# Tuning a minibinder against GDP-mannose pyrophosphatase

The starting design is a 63-residue minibinder that lays its strands and loops against GDP-mannose pyrophosphatase from Candidatus Marinimicrobia.

Target: MTLTETKIDSQTVFRGRLLHVCKDRVRLPNGKETTREFIIHPGAVVVLPFLDDKTLIFERQFRYPAGKIFIELPAGKIDPGEEIAATGRRELLEETGYIAESWDYLGKSFPGIGYTNEVIHIYIAKNLRLLKQSCDADEFLEIFSCTLEEALAMLDRGEIVDAKTQVALLLAERKLRKT

Starting design: MRRVRLFTEIVGASPSRPYFTAVAALIDADTGEILASAIKKVPREYKERVERILDAARRAVNG

Computed backbone of the complex, before any changes:
Amino acid sequence: MTLTETKIDSQTVFRGRLLHVCKDRVRLPNGKETTREFIIHPGAVVVLPFLDDKTLIFERQFRYPAGKIFIELPAGKIDPGEEIAATGRRELLEETGYIAESWDYLGKSFPGIGYTNEVIHIYIAKNLRLLKQSCDADEFLEIFSCTLEEALAMLDRGEIVDAKTQVALLLAERKLRKT
Amino acid sequence: MRRVRLFTEIVGASPSRPYFTAVAALIDADTGEILASAIKKVPREYKERVERILDAARRAVNG
């Protein structure tokens, strides 16, 4: 028995500036039909930008849906036709003003598999150079730095609750322990 | 006498954007210090031309 569900048809039920919401009819493995509601997302990249062997750059950003300021690693959506490595470089430069000479792919994470195909790709960036201090016109960010150890302590205290940031920090910590 | 290297990068050159950012940084090869840099927002129709210029510059400087 396969677990696969197959698309019968697809309907866009809302398309805004951010959200693309679909409602599909699908055939279940037992042959019965049902509907699936979900959000199509282009994917995103999150970057762990090391200023040195232990110090990372972070951001504070207000997130309207939750109505809270979150501590986040630099991140952004993949543009149409853009390779994920190029997204990482672009978002790091646009949000922090840094370029990085070393990039390592750390992995990927799906933050909401029950309602979206969003995937977040995770990079470690090293050998940072500050070239400019600017953000995109519609971005309001507070940039700060702290060590990985300090960030993990914030995570332990519940001060870092952004999922992509938590996953990136924990994966990075485990990779660095192995080396 | 100072050993130098040139770092270059094109950022944000996706088909959906009317501009990209060209980056060049002249770096002290021994210390890692940025000696000079340029960041320029460029219309996307010049992407191939800028790529060729930056590639040639890297070869000329880095050997």
């Amino acid at each position: 028995m396969t677990l696969t569900e197959t698309k019968i048809d697809s309907q866009t039920v809302f398309r805004g500036r951010l959200l693309h919401v679909c409602k599909d009819r699908v055939r279940l493995p037992n042959g019965k039909e049902t509907t699936r509601e979900f959000i199509i997302h282009p994917g995103a990249v999150v970057v762990l930008p090391f200023l040195d062997d232990k110090t990372l750059i972070f951001e504070r950003q207000f997130r309207y849906p939750a109505g809270k300021i979150f501590i986040e690693l630099p991140a952004g959506k993949i543009d149409p036709g853009e390779e994920i490595a190029a997204t990482g470089r672009r978002e790091l430069l646009e949000e922090t003003g840094y370029i990085a000479e070393s990039w390592d792919y750390l992995g990927k994470s799906f933050p909401g598999i029950g309602y979206t195909n969003e995937v977040i790709h995770i990079y470690i960036a090293k050998n940072l150079r500050l070239l400019k201090q600017s953000c995109d016109a519609d971005e309001f960010l507070e940039i700060f730095s702290c060590t990985l150890e300090e960030a993990l302590a914030m995570l332990d205290r519940g001060e870092i609750v952004d999922a992509k940031t938590q996953v990136a920090l924990l994966l990075a910590e485990r990779k660095l322990r192995k080396t | 006498m100072r050993r130098v290297r040139l770092f270059t990068e094109i950022v944000g050159a996706s088909p959906s954007r009317p501009y990209f950012t060209a980056v060049a940084a002249l770096i002290d090869a021994d210390t890692g210090e940025i000696l000079a840099s340029a960041i320029k927002k460029v219309p996307r129709e010049y992407k191939e031309r800028v790529e060729r210029i930056l590639d040639a510059a890297r070869r000329a400087v880095n050997g």

The binder's first strand runs across target E101, I99 and a helix bearing R89, R90 and L93. The following loop reaches target D79, P80 and E94, while later segments meet R129, L131 and K132. Below, residues numbered up to 63 are the binder's, and higher numbers are the target's. All structures and binding outcomes here come from prediction, not measurement.

## R5→N + S14→R

Binder R5 forms a salt bridge with target E101, and S14 hydrogen-bonds to D79. The mutant is predicted to bind far more weakly and has no reliable placement. Losing either polar link could be responsible, and the start remains the working design.

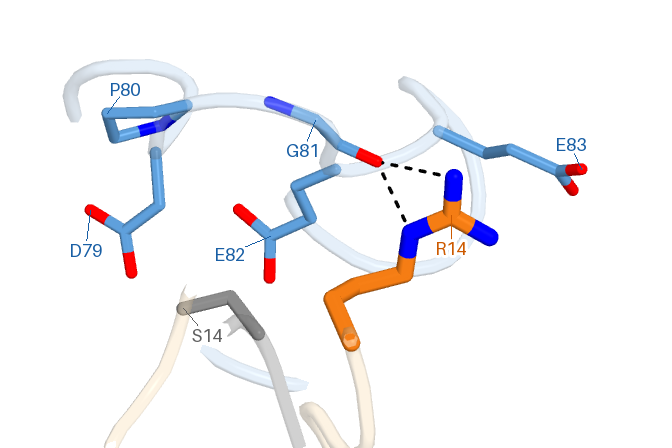
S14→R near target D79, P80 and E82, with the old side chain gray, the new one orange and target residues blue. Here and below, any dashes link polar atoms that lie close in one sampled model; the text counts only contacts that most of the models share.

## I27→L + I34→V

Binder I27 only grazes target E101 and R129, while I34 rests on R129. This pair comes out ahead in the prediction and enters the working design. L27 now meets R129, and V34 touches both R129 and L131, although S14 loses its hydrogen bond. The reshaped hydrophobic pair may fit this stretch better.

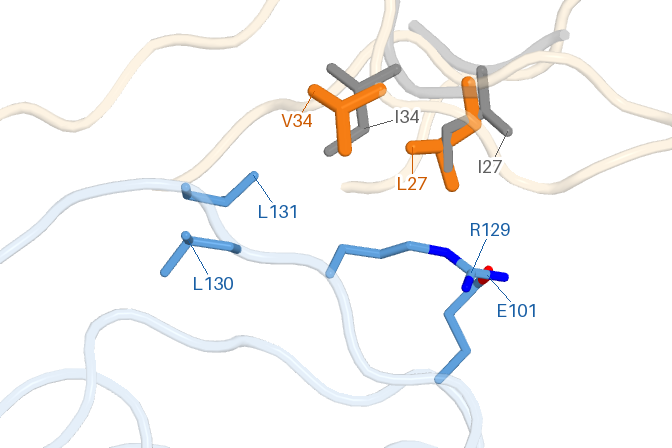
I27→L and I34→V beside target E101, R129 and L131.

## R5→Y + I39→K

R5 pairs with target E101, and I39 lies against L131 and K132. The substitutions are predicted to weaken binding greatly, leaving no dependable pose. Tyrosine cannot keep the salt bridge, and lysine may be repelled by K132.

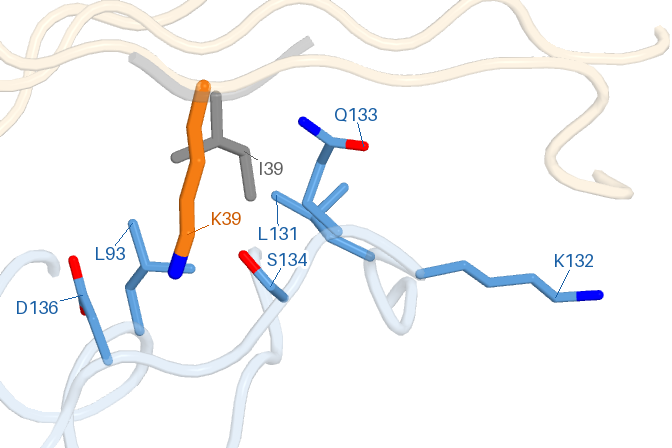
I39→K near target L93, L131 and K132.

## F7→M + R17→S

F7 covers target I99 and E101, while R17 forms salt bridges with D79 and E94. The mutant falls far behind in the prediction. M7 keeps the ring's partners, but S17 has no lasting contact, which suggests that losing arginine's reach and charge is costly.

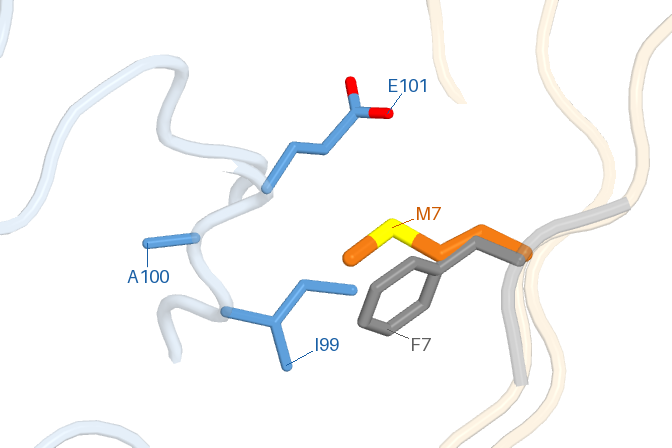
F7→M beside target I99, A100 and E101.

## S14→G + L27→N

S14 now only skims target D79 and P80, and L27 leans on R129. Predicted binding is weaker. G14 makes no stable contact, and N27 hydrogen-bonds to R129, while L131 trades binder V34 and I39 for V23. The new hydrogen bond may not repay altered packing or a looser loop.

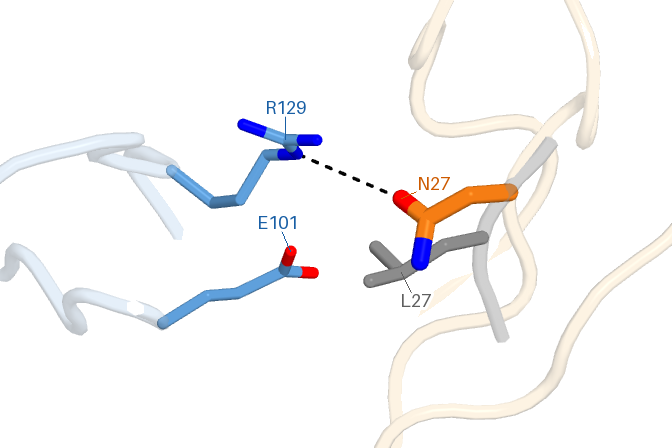
L27→N beside target E101 and R129.

## E9→R + L27→N

E9 makes a salt bridge with target R89, and L27 contacts R129. This mutant is predicted to bind much more weakly, with no convincing placement. Charge reversal removes the bridge, but N27 also appeared in the previous setback, so the blame cannot be assigned to R9 alone.

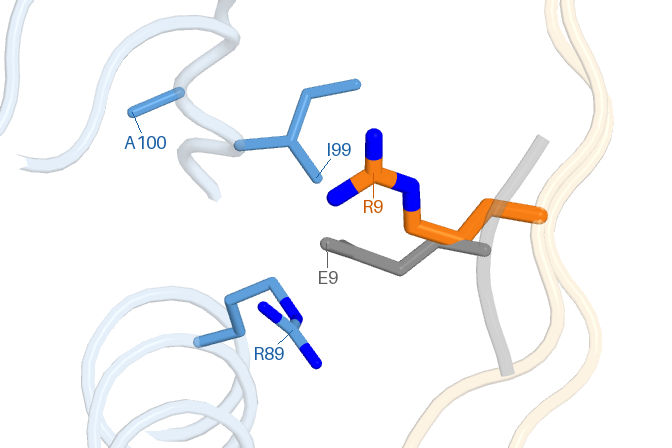
E9→R near target R89, I99 and A100.

## V11→Y + E45→R

V11 sits on target R89 and R90, while E45 has no regular partner. The mutant is predicted to bind more tightly and becomes the working design. Y11 keeps valine's contacts and adds L93, plausibly because its ring covers more of the helix. R45 makes no steady contact, though its charge could contribute.

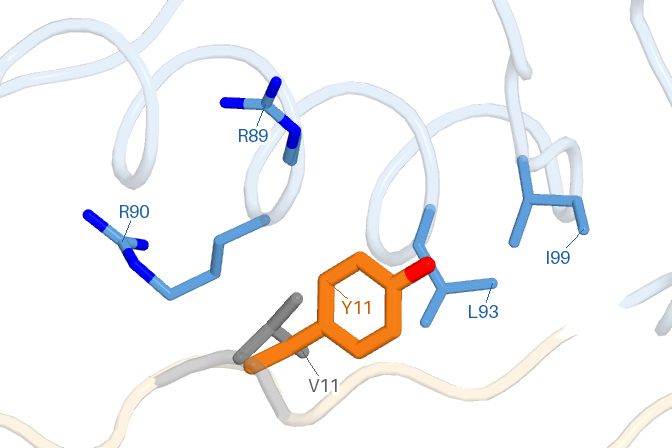
V11→Y among target R89, R90, L93 and I99.

## Y11→D + I39→E

Y11 spans target R89, R90 and L93, and I39 meets L131 and K132. Predicted binding weakens sharply, and the pose becomes uncertain. Despite the positive charges nearby, acids seem to be poor replacements for side chains that cover leucines.

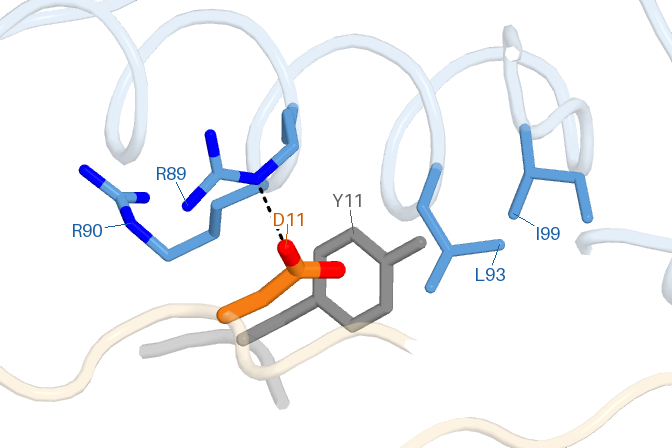
Y11→D among target R89, R90, L93 and I99.

## F7→H + E9→Y

F7 lies over target I99 and E101, and E9 pairs with R89. The prediction puts this mutant far behind. H7 retains only I99, while Y9 settles on R89 and I99, and Y11 loses R89. The more polar histidine may pack poorly, or the neighboring tyrosines may compete for space.

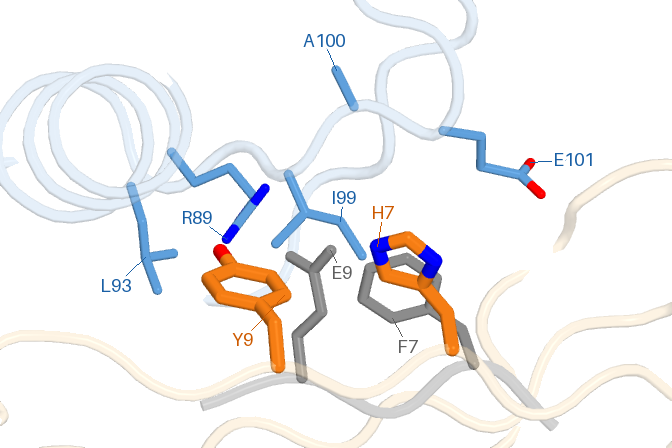
F7→H and E9→Y near target R89, I99 and E101.

## R17→N + V34→T

R17 bridges target D79 and E94, and V34 nestles against R129 and L131. These substitutions are predicted to weaken binding greatly. N17 merely brushes G81, and T34 hydrogen-bonds to the L130 backbone. That bond probably cannot replace the lost salt bridges and packing.

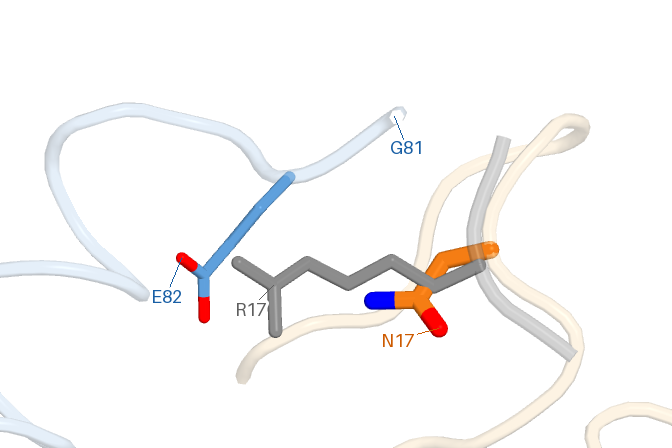
R17→N near target G81 and E82, with the old binder laid onto the new pose.

## L27→K + S37→R

L27 now lightly touches target E101 and R129, as S37 does L131. The mutant is predicted to bind far more weakly. No trustworthy pose emerges, perhaps because long positive side chains are unwelcome near R129 and K132.

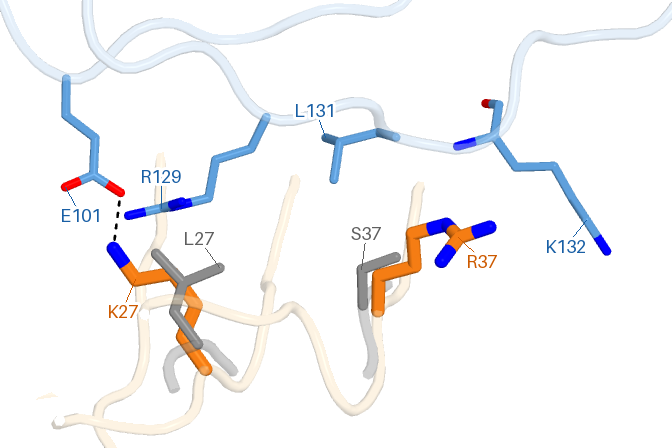
L27→K and S37→R near target E101, R129, L131 and K132.

## L27→Y + S37→A

The same marginal contacts change here, L27 by target E101 and R129, and S37 by L131. This pair comes out far behind in the prediction. A37 stays marginal and Y27 presses on R129, but R5 and F7 lose their hold on E101. The bulky ring may displace the first strand.

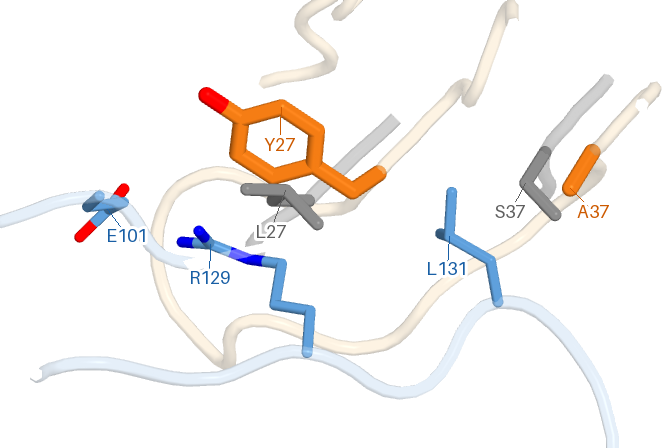
L27→Y and S37→A beside target E101, R129 and L131.

## R5→Y + A25→K

R5 bridges to target E101, while A25 just reaches L131. Much weaker binding is predicted, without a settled pose. As in the other R5 mutants, the salt bridge is removed, and lysine may also crowd L131.

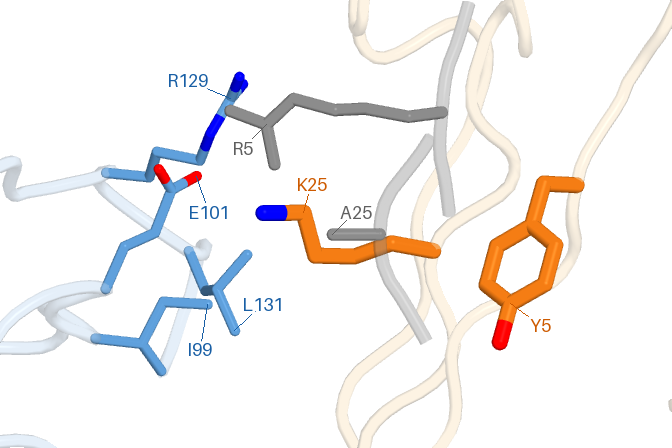
R5→Y and A25→K near target I99, E101, R129 and L131.

## E9→R + G12→A

E9 pairs with target R89, and G12 scarcely meets E82 and R90. Together, the substitutions are predicted to strengthen binding, and both join the working design. R9 lies along R89 despite their like charges, and A12 takes over the R90 contact from Y11. Added packing or a stiffer loop may help. R9 fared badly alongside N27 and before Y11 arrived, so its effect may depend on its neighbors.

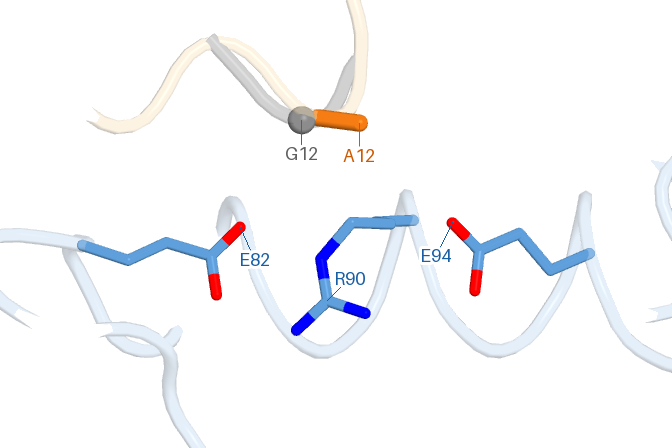
G12→A beside target E82, R90 and E94.

## R9→E + Y11→A

R9 rests against target R89, and Y11 now covers R89, L93 and I99. The mutant drops far behind in the prediction. E9 touches R89 without regaining its salt bridge, and A11 has no stable partner. Losing the broad ring is the likeliest cause.

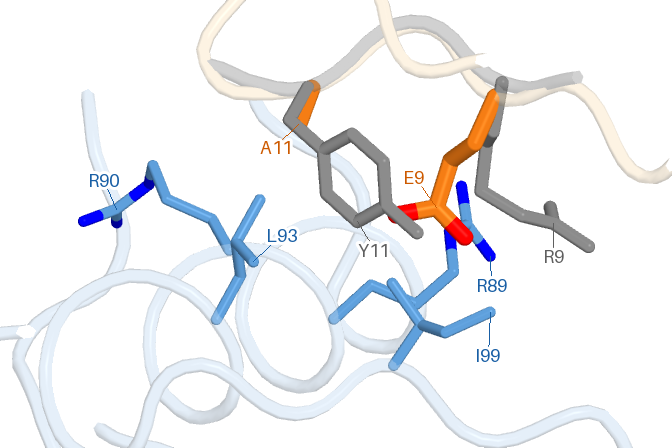
R9→E and Y11→A among target R89, R90, L93 and I99.

## Y11→R + A12→G

Y11 contacts target R89, L93 and I99, while A12 meets R90. Binding is predicted to be far weaker, and the placement is unreliable. Arginine may suit the partly hydrophobic patch poorly, and glycine removes the methyl group that touched R90.

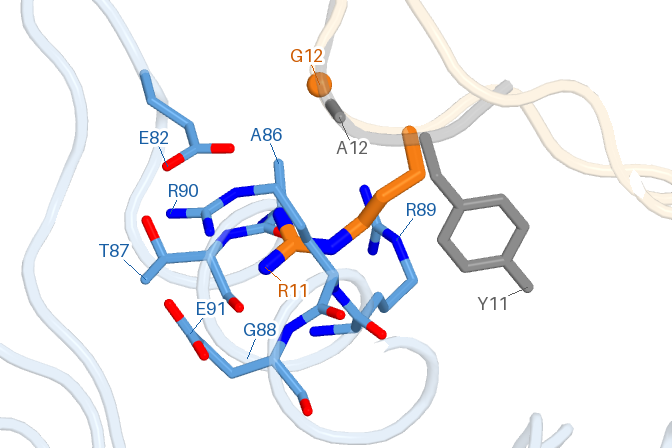
Y11→R and A12→G near target E82, R89 and R90, with the mutant laid onto the earlier design's pose.

## S16→M + G32→E

S16 sits against target P80, and G32 grazes R129. This mutant is predicted to bind much more weakly, with no clear pose. The contacts do not explain why, though these loops may need small residues.

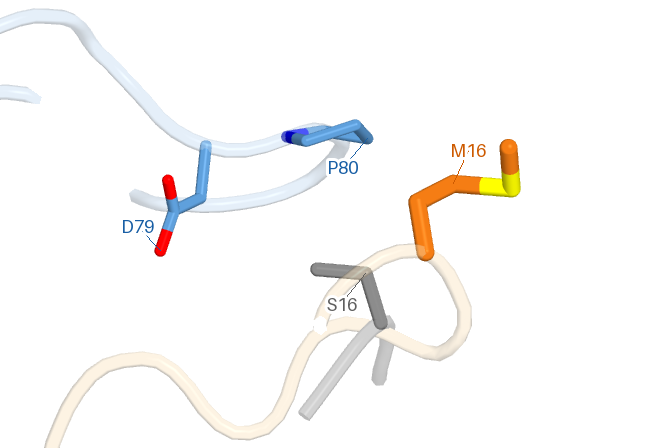
S16→M beside target D79 and P80.

## Y11→E + I39→N

Y11 lies across target R89, L93 and I99, and I39 touches L131. The prediction places this pair far behind and gives no firm pose. Both substitutions put polar groups where hydrophobic surfaces met, which probably undermines packing.

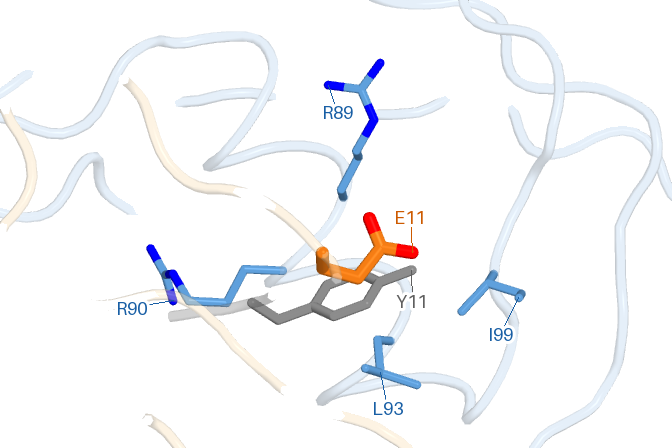
Y11→E among target R89, R90, L93 and I99.

## The final design and what the target favors

The best design carries E9→R + V11→Y + G12→A + I27→L + I34→V + E45→R. It is predicted to bind far more tightly than the start, with a confidently modelled interface.

Final design: MRRVRLFTRIYAASPSRPYFTAVAALLDADTGEVLASAIKKVPRRYKERVERILDAARRAVNG

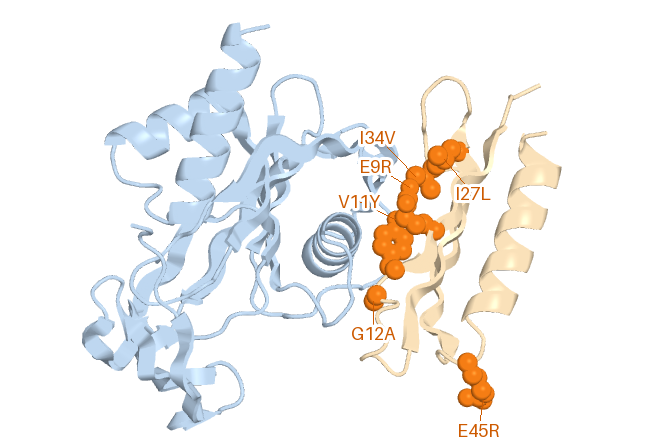
The final complex, with the target pale blue, the binder pale orange and side chains that differ from the start as orange spheres.

Because substitutions came in pairs, preferences at single positions are inferences. The predictions favor aromatic rings on the binder's first strand: F7 over target I99 and E101, and Y11 across R89, L93 and I99. Beside them, they favor a small A12 against R90. Position 9 can meet R89 with glutamate or, in the final setting, arginine, so charge alone is a poor guide there.

Around this center, the predictions favor long positive side chains at binder positions 5 and 17, with R5 reaching target E101 and R17 reaching D79 and E94. Small serines at 14 and 16 suit D79 and P80, while aliphatic L27, V34 and I39 suit the stretch around R129 and L131. They disfavor removing R5 or R17, putting alanine or a charge at position 11, and replacing those aliphatic residues with polar, charged or much bulkier ones, even when a new hydrogen bond results.